A binder for Ribonuclease P protein component 4 has to reconcile two kinds of chemistry. The site offers nonpolar side chains on strands and neighboring loops, interspersed with charged groups, most of them basic. Covering the former releases water, while covering the latter costs hydration that must be repaid. All the structures and binding effects here come from calculation, not experiment.

Target sequence: MLSKKEIAKKRIEKLFELAEEELRKGNLERTKRYIYLARKIGMKCQYTLPRELKRKFCKKCNMLLIPGISCEVRLNKKTKTINIKCFNCNYIKRYPYGKQDRGEFNKTRRKIEK

Starting design, a helical minibinder of 63 residues: GEEDNIEEFEVFTRRILEEKDITESDYDDIIEGVIFFMKLFGFSPELIPELAEIAKERLRARQ

Co-folded model of the target and the binder:
């Protein structure tokens, strides 16, 4: 017998699958509705969405993010970030990857170059 | 599915390969970013190493 949280997890996973199906069909409002429902279930059941699911949608507008369909994804090698631009609301989310030493790297280099 | 993941990988890596100022010193960081992209978008663990190798081959072939 599955626990309440396991049931909520299965429902949330199904809603993400449905959102993807609807987004690929062009049904933007259904996509956002399914993501909204998944978030609401997580809050109601005190099930914190795992980070990998939180990254799959735009927090501003609930759009599911699929590269080339609902968002543009670019790698910026200078900042070492993955930049995701949501086509629905134009918000850009930046995800650092690899070893990030914001500002600390530059401080160390300046001290050395005296 | 897996075919959708492969298409998403192709779109993402094409944009990387279009950059003019990529040098061999960038390759390791770029591949780390490609792997992060695949993890971010939920590619299966078995698929990620195979596609990462393809991305490496494509970077080397740019020369």

Each mutation is made on the best design so far, the parent, and judged against it. Trial 1 is D4H in helix 1, where binder Asp4 lies against target Arg24 and forms a salt bridge with it, but also sits near target Glu20. The mutation is predicted to stabilize the complex and is carried forward. His4 still rests on Arg24, so relief of the repulsion from Glu20 probably outweighs the lost ion pair.

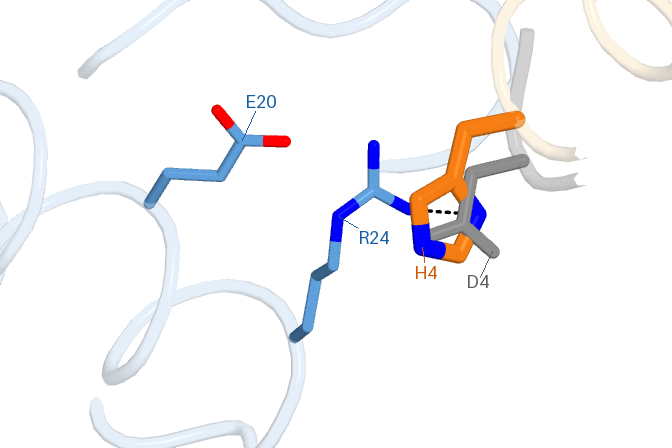
D4H beside target Glu20 and Arg24, with the old side chain gray, the new one orange and target residues blue. Only one of the repeated predictions is pictured each time, with dashes for its possible hydrogen bonds; a bond that most other predictions lack is treated as absent in the text.

Trial 2, D21P, replaces a binder loop aspartate that pairs with target Lys77. The modelled interface deteriorates. Pro21 makes a backbone hydrogen bond with the lysine, which may be a poor exchange for the salt bridge, and proline may also constrain the loop. A hydrogen bond from binder Glu32 to the backbone of target Gly98 disappears too.

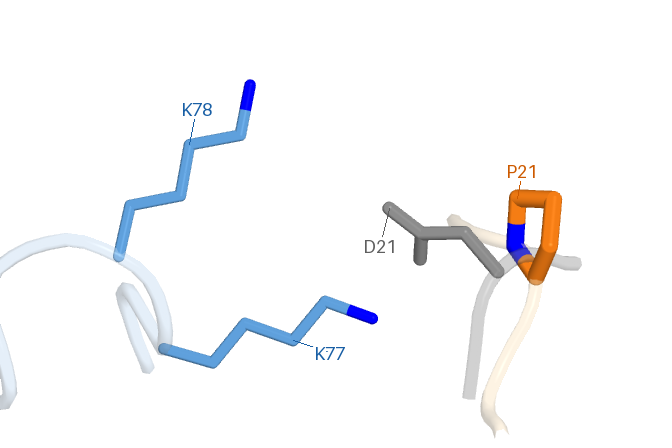
D21P with target Lys77 and Lys78.

In helix 2, binder Leu40 leans on target Arg55 and Tyr95, and trial 3 shortens it with L40V. The variant is a poorer predicted binder. Val40 retains Arg55 but loses Tyr95, suggesting that leucine's extra reach is useful. The binder's Glu32 hydrogen bond is again absent.

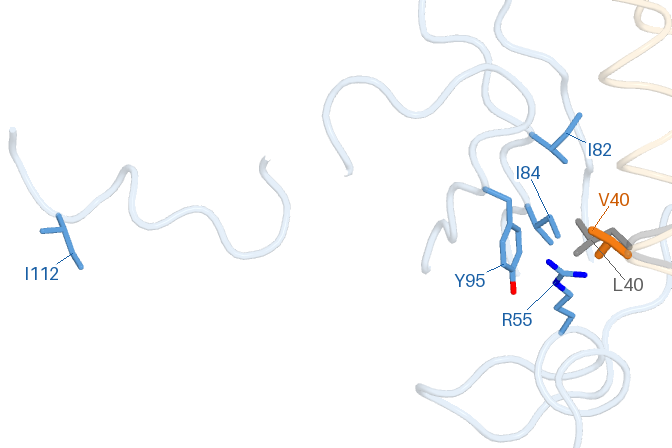
L40V with target Arg55, Ile82, Ile84 and Tyr95.

Trial 4 is G33I, at a helix 2 glycine that only grazes target Leu75, Ile82 and Tyr97. The calculation strongly disfavors it. No reliable bound arrangement emerges, so there are no new contacts to interpret. My guess is that the helix approaches too closely here to accommodate a branched side chain.

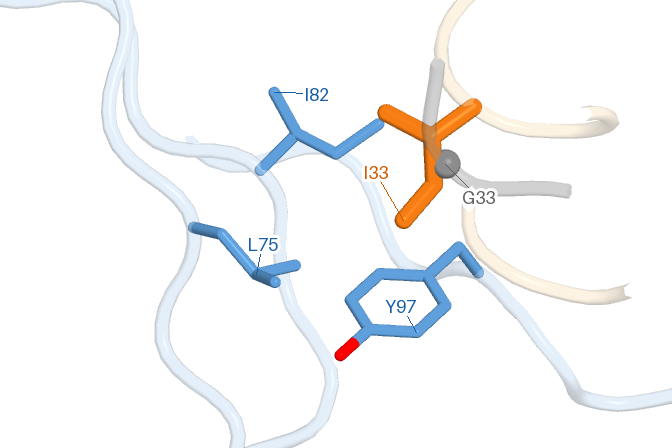
G33I with target Leu75, Ile82 and Tyr97.

Binder Phe12, in helix 1, nestles against target Val73, Arg74, Leu75 and Ile82. Trial 5 tests F12L, which is predicted to diminish binding sharply. Leu12 makes only glancing contact with Val73 and Leu75, and the binder's Glu32 hydrogen bond goes. Hydrophobicity alone seems insufficient, since leucine lacks the ring's broad surface for covering these strands.

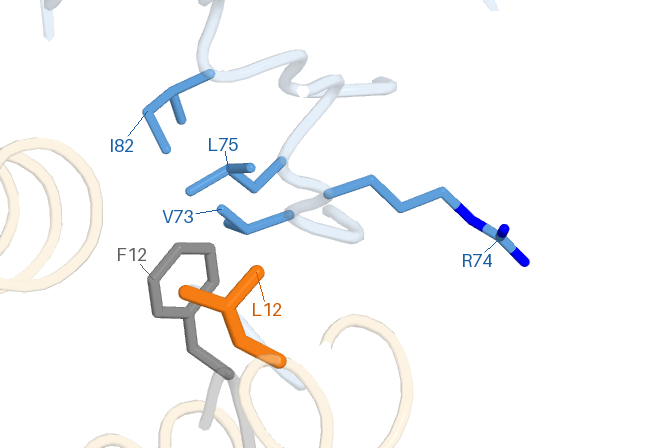
F12L with target Val73, Arg74, Leu75 and Ile82.

Trial 6, F37W, enlarges a helix 2 ring that sits on target Pro67 and Val73. The modelled interface deteriorates badly. Trp37 contacts target Ile82 instead, while binder Phe12 loses that residue, binder Glu8 loses its salt bridge to target Arg24, and binder Glu32 loses its hydrogen bond. The indole probably crowds a closely fitted cluster.

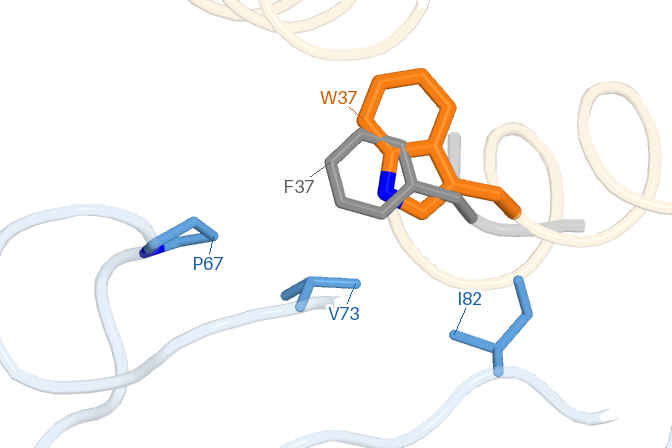
F37W with target Pro67, Val73 and Ile82.

A turn farther along, binder Phe41 contacts target Pro67, Val73 and Ile84. Trial 7 adds a hydroxyl with F41Y, and this is predicted to destabilize the complex greatly. Tyr41 keeps Ile84 but exchanges the others for packing and a backbone hydrogen bond with target Arg55. Binder His4 gains a hydrogen bond to target Glu20, and binder Glu7 a salt bridge to target Arg24. These polar gains apparently cannot offset the disturbance of a nonpolar patch.

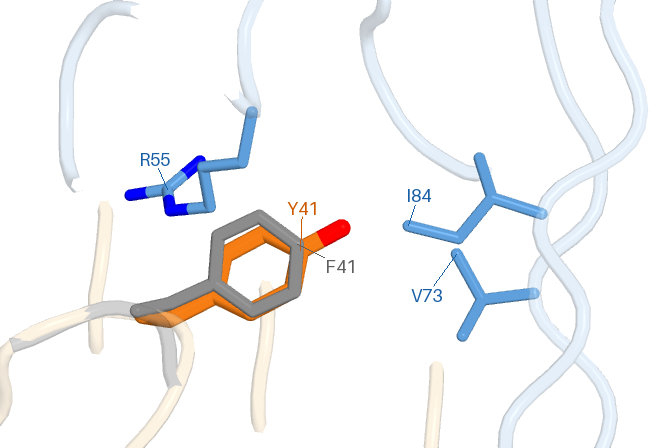
F41Y with target Arg55, Val73 and Ile84, the old binder superimposed on the new pose.

Trial 8 is R15M in helix 1. Binder Arg15 pairs with target Glu72 while lying near the like charge of target Arg74. The result is a much poorer predicted binder. Met15 settles against target Glu72 and Val73, and binder Val11 reaches target Pro67, but binder Phe12 loses target Arg74 and Leu75, and binder Phe41 loses Val73. Methionine may be making its contacts at the expense of those rings.

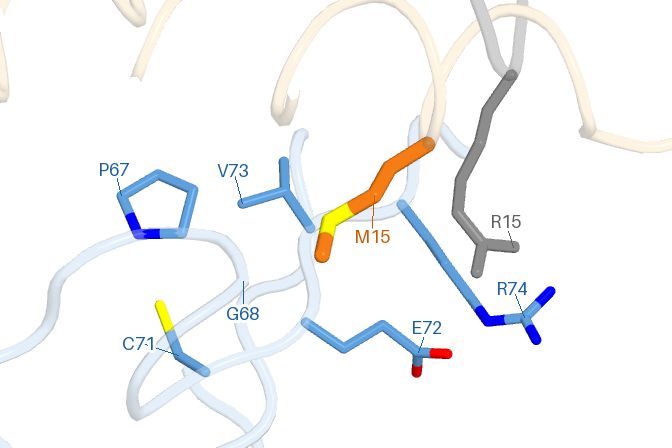
R15M with target Pro67, Glu72, Val73 and Arg74.

Trial 9, R15Q, replaces the same arginine beside target Glu72 and Arg74 with a neutral amide. Predicted binding is essentially unchanged, and the parent stays. Gln15 merely brushes target Glu72, Val73 and Arg74, so losing attraction and repulsion together may be an even trade. The binder's Glu32 hydrogen bond vanishes here as well, which makes it a weak explanation for the earlier losses.

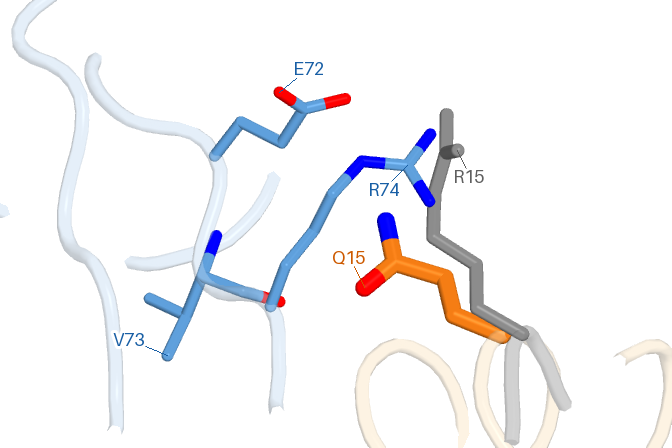
R15Q with target Glu72, Val73 and Arg74.

Binder Glu8, in helix 1, forms a salt bridge with target Arg24 and rests on target Pro67. Trial 10 neutralizes it with E8Q, a mutation the calculation disfavors. Gln8 keeps Pro67 but cannot form the ion pair, the likeliest cost. Elsewhere in the binder, Phe37 leaves target Pro67, Glu32 loses its hydrogen bond, and Arg15 gains packing against target Glu72.

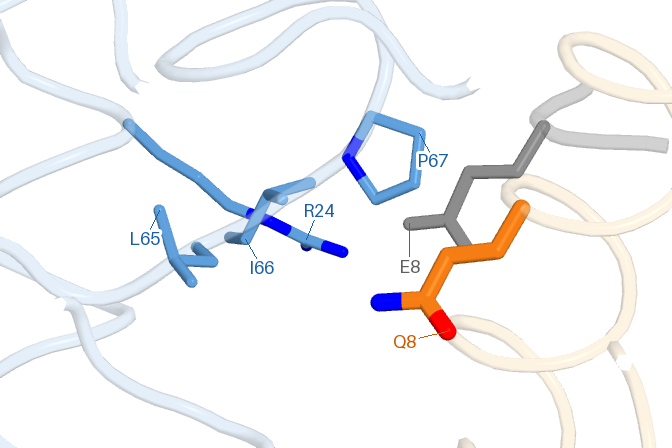
E8Q with target Arg24, Leu65, Ile66 and Pro67.

Trial 11, D26S, trims a helix 2 aspartate that lies against target Lys77 and pairs with its charge. It is predicted to diminish binding. Ser26 hardly reaches the lysine, although binder Glu19 now forms a salt bridge with it and binder Ile30 packs against it. These substitutes seem not to repay the lost direct contact.

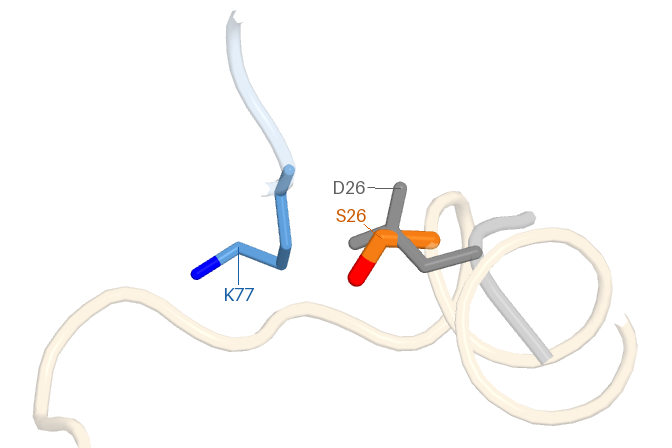
D26S with target Lys77.

Trial 12 is D29T, at another helix 2 aspartate, this one salt-bridged to target Lys80. The modelled interface improves, and D29T joins D4H in the parent. Thr29 fits against target Lys77, Lys80 and Tyr97 and makes a backbone hydrogen bond with Tyr97. Meanwhile binder Glu19 takes over binder Asp26's salt bridge to Lys77. The added packing and hydrogen bond plausibly outweigh an ion pair that must compete with water.

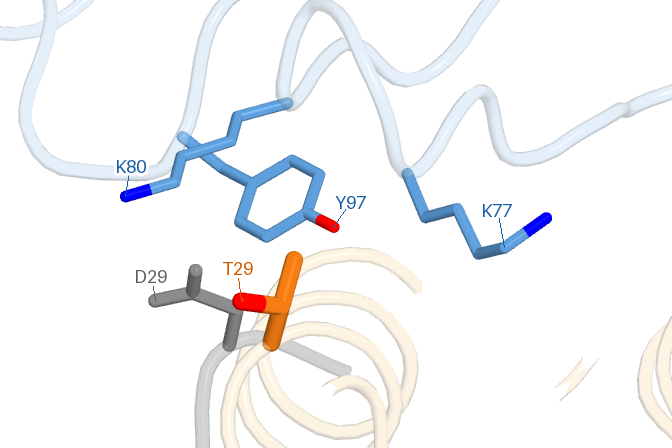
D29T with target Lys77, Lys80 and Tyr97.

Trial 13, F12Y, returns to the binder ring that covers target Val73, Arg74, Leu75 and Ile82. It is predicted to destabilize the complex. The binder shifts, and Tyr12 lies on target Pro67 instead. Binder Ile16 picks up Val73 and Arg74, and binder Glu19 switches from target Lys77 to Arg74, but binder His4 and Glu8 lose their packing on target Arg24 and Pro67, respectively. The hydroxyl is probably hard to accommodate in the ring's original seat.

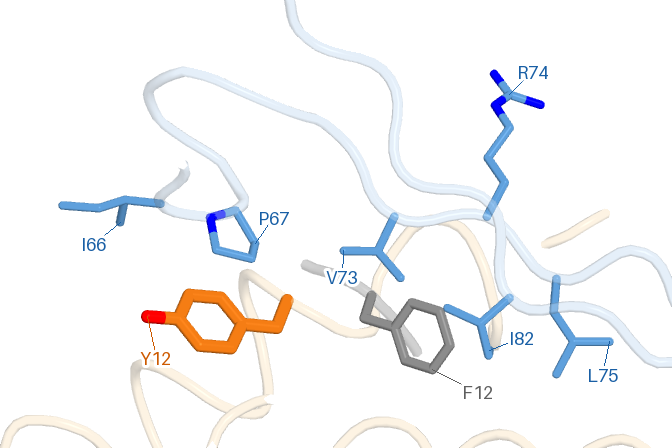
F12Y with target Pro67, Val73, Arg74, Leu75 and Ile82.

Binder Ile54, in helix 3, has no persistent contact with the target. Trial 14 makes it acidic with I54E, and the calculation is indifferent, so the mutation is not kept. Glu54 likewise finds no partner, as expected away from the interface.

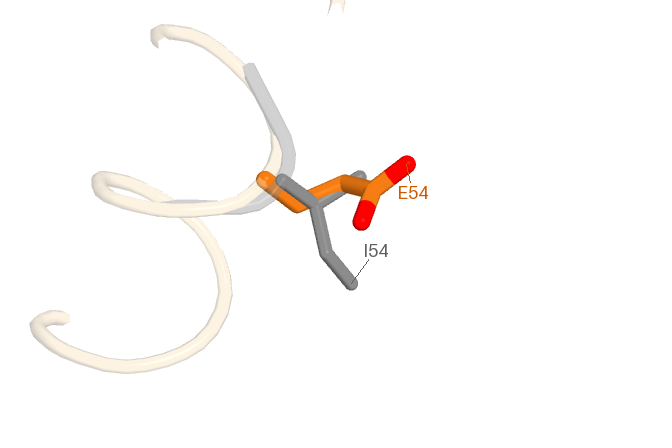
I54E, with no target residue near enough to draw.

Trial 15 is I30Y, where the helix 2 isoleucine skims target Leu75 and Lys77. The variant is a far poorer predicted binder. Tyr30 packs against both, and the binder gains a backbone hydrogen bond from Asp21 and a salt bridge from Asp26 to target Lys77, plus a salt bridge from Glu32 to target Lys80. However, binder Ile16 loses Leu75 and binder Glu19 loses Lys77. The ring may displace its neighbors, though the contacts do not account for so large a penalty.

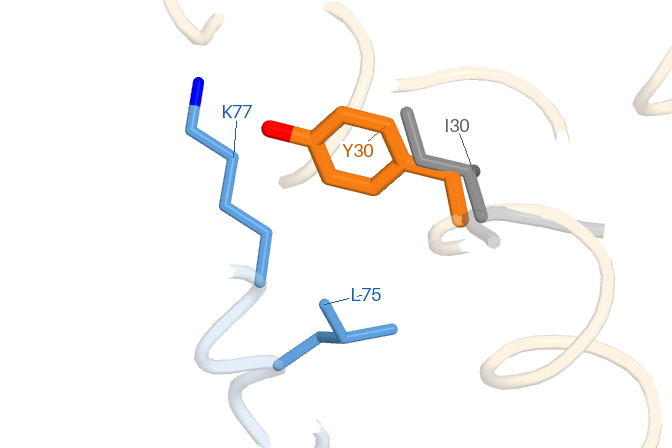
I30Y with target Leu75 and Lys77.

Trial 16, K39R, changes a helix 2 lysine that has no lasting target partner. The modelled interface is about as good as before, and the parent is retained. Arg39 just grazes target Arg55, presumably too lightly to matter.

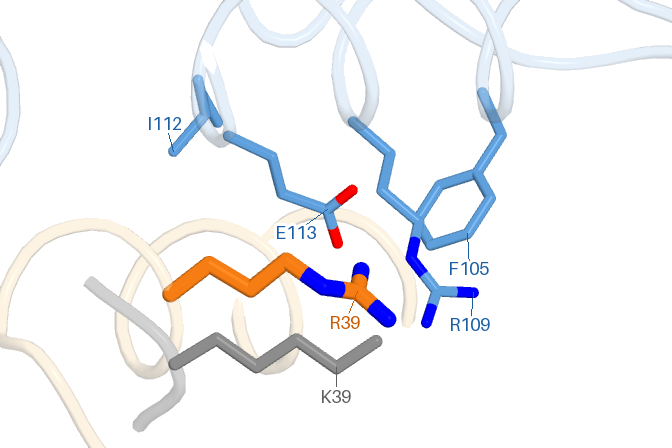
K39R with target Phe105, Arg109, Ile112 and Glu113.

In trial 17, T23R puts a positive charge on a binder loop position with no regular target contact. Predicted binding holds level, and the mutation is set aside. Arg23 does not engage the target either, and binder Arg15 loses its packing on target Arg74 at no evident cost.

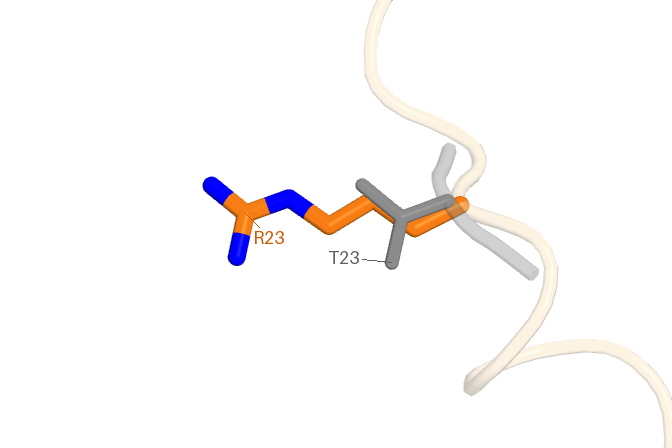
T23R, with no target residue within drawing range.

Trial 18 is R15S. In this parent, binder Arg15 pairs with target Glu72 and lies against the like-charged target Arg74. The calculation has no clear preference, so arginine remains. Ser15 has only a faint contact with target Val73. Together with glutamine, this suggests that the salt bridge is dispensable and that methionine's penalty comes from rearranged packing.

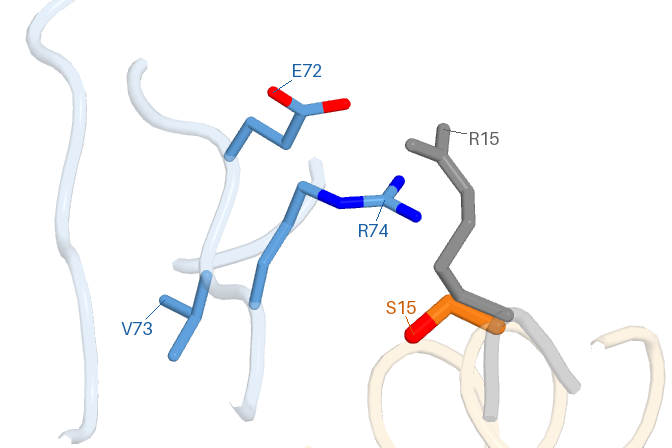
R15S with target Glu72, Val73 and Arg74.

Trial 19 tests F41Y on the parent that now carries Thr29, with binder Phe41 still against target Pro67, Val73 and Ile84. Once more it is predicted to diminish binding severely. Tyr41 keeps Pro67 and Ile84 but loses Val73. Binder Leu40 gains a backbone hydrogen bond with target Arg55, while binder Phe12 and Glu19 lose target Arg74 and Lys77, respectively. Both tyrosine models give up Val73, suggesting that the hydroxyl keeps the ring from seating.

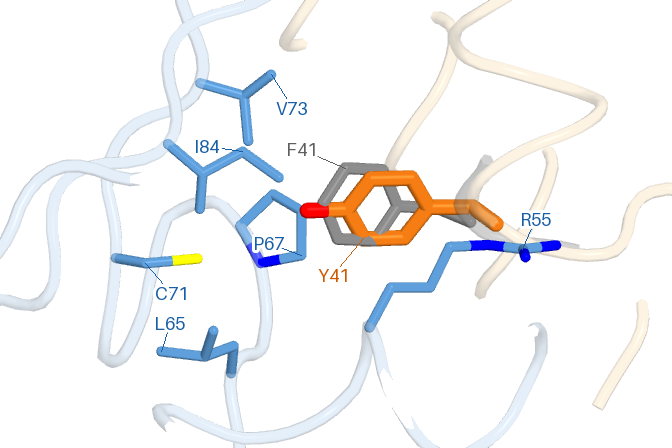
F41Y with target Arg55, Pro67, Val73 and Ile84.

The best design overall is D4H+D29T, a far better predicted binder than the start, with a confidently modelled interface.

Final sequence: GEEHNIEEFEVFTRRILEEKDITESDYDTIIEGVIFFMKLFGFSPELIPELAEIAKERLRARQ

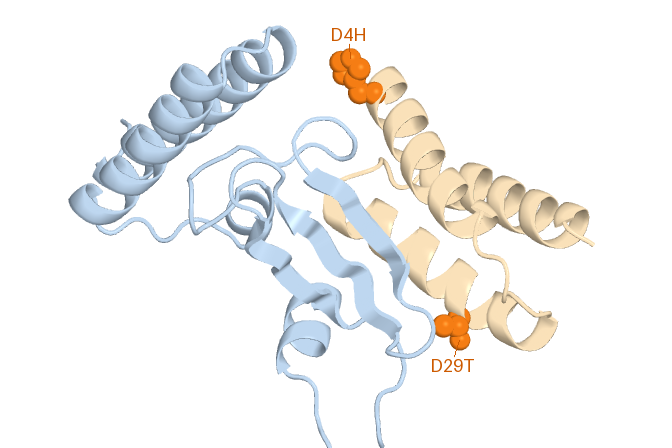
The whole final complex, with the target pale blue, the binder pale orange and the side chains changed by D4H+D29T as orange spheres.

The predictions favor a closely fitted nonpolar center supplied by binder helices 1 and 2. Binder Phe12 covers target Val73, Arg74, Leu75 and Ile82, while binder Phe37 and Phe41 share target Pro67 and Val73. Phenylalanine is preferred to every replacement tried at these positions. Binder Leu40 supplies the length to reach target Tyr95, and glycine is favored over isoleucine at binder position 33. Binder Ile16 and Phe36 extend the packing, although no trial tests them.

Around that center, the calculation favors acidic side chains at binder position 8, facing target Arg24, and at positions 21 and 26, facing target Lys77. It prefers histidine to aspartate at binder position 4, near target Glu20, and threonine at position 29, against target Lys77, Lys80 and Tyr97. Binder position 15 accepts polar arginine, glutamine or serine, and the changes tried at 23, 39 and 54 make little difference. The predictions argue against hydroxyls on binder rings 12 and 41, smaller side chains at 12 and 40, methionine at 15, and extra bulk at 30, 33 or 37, even where that bulk brings new contacts.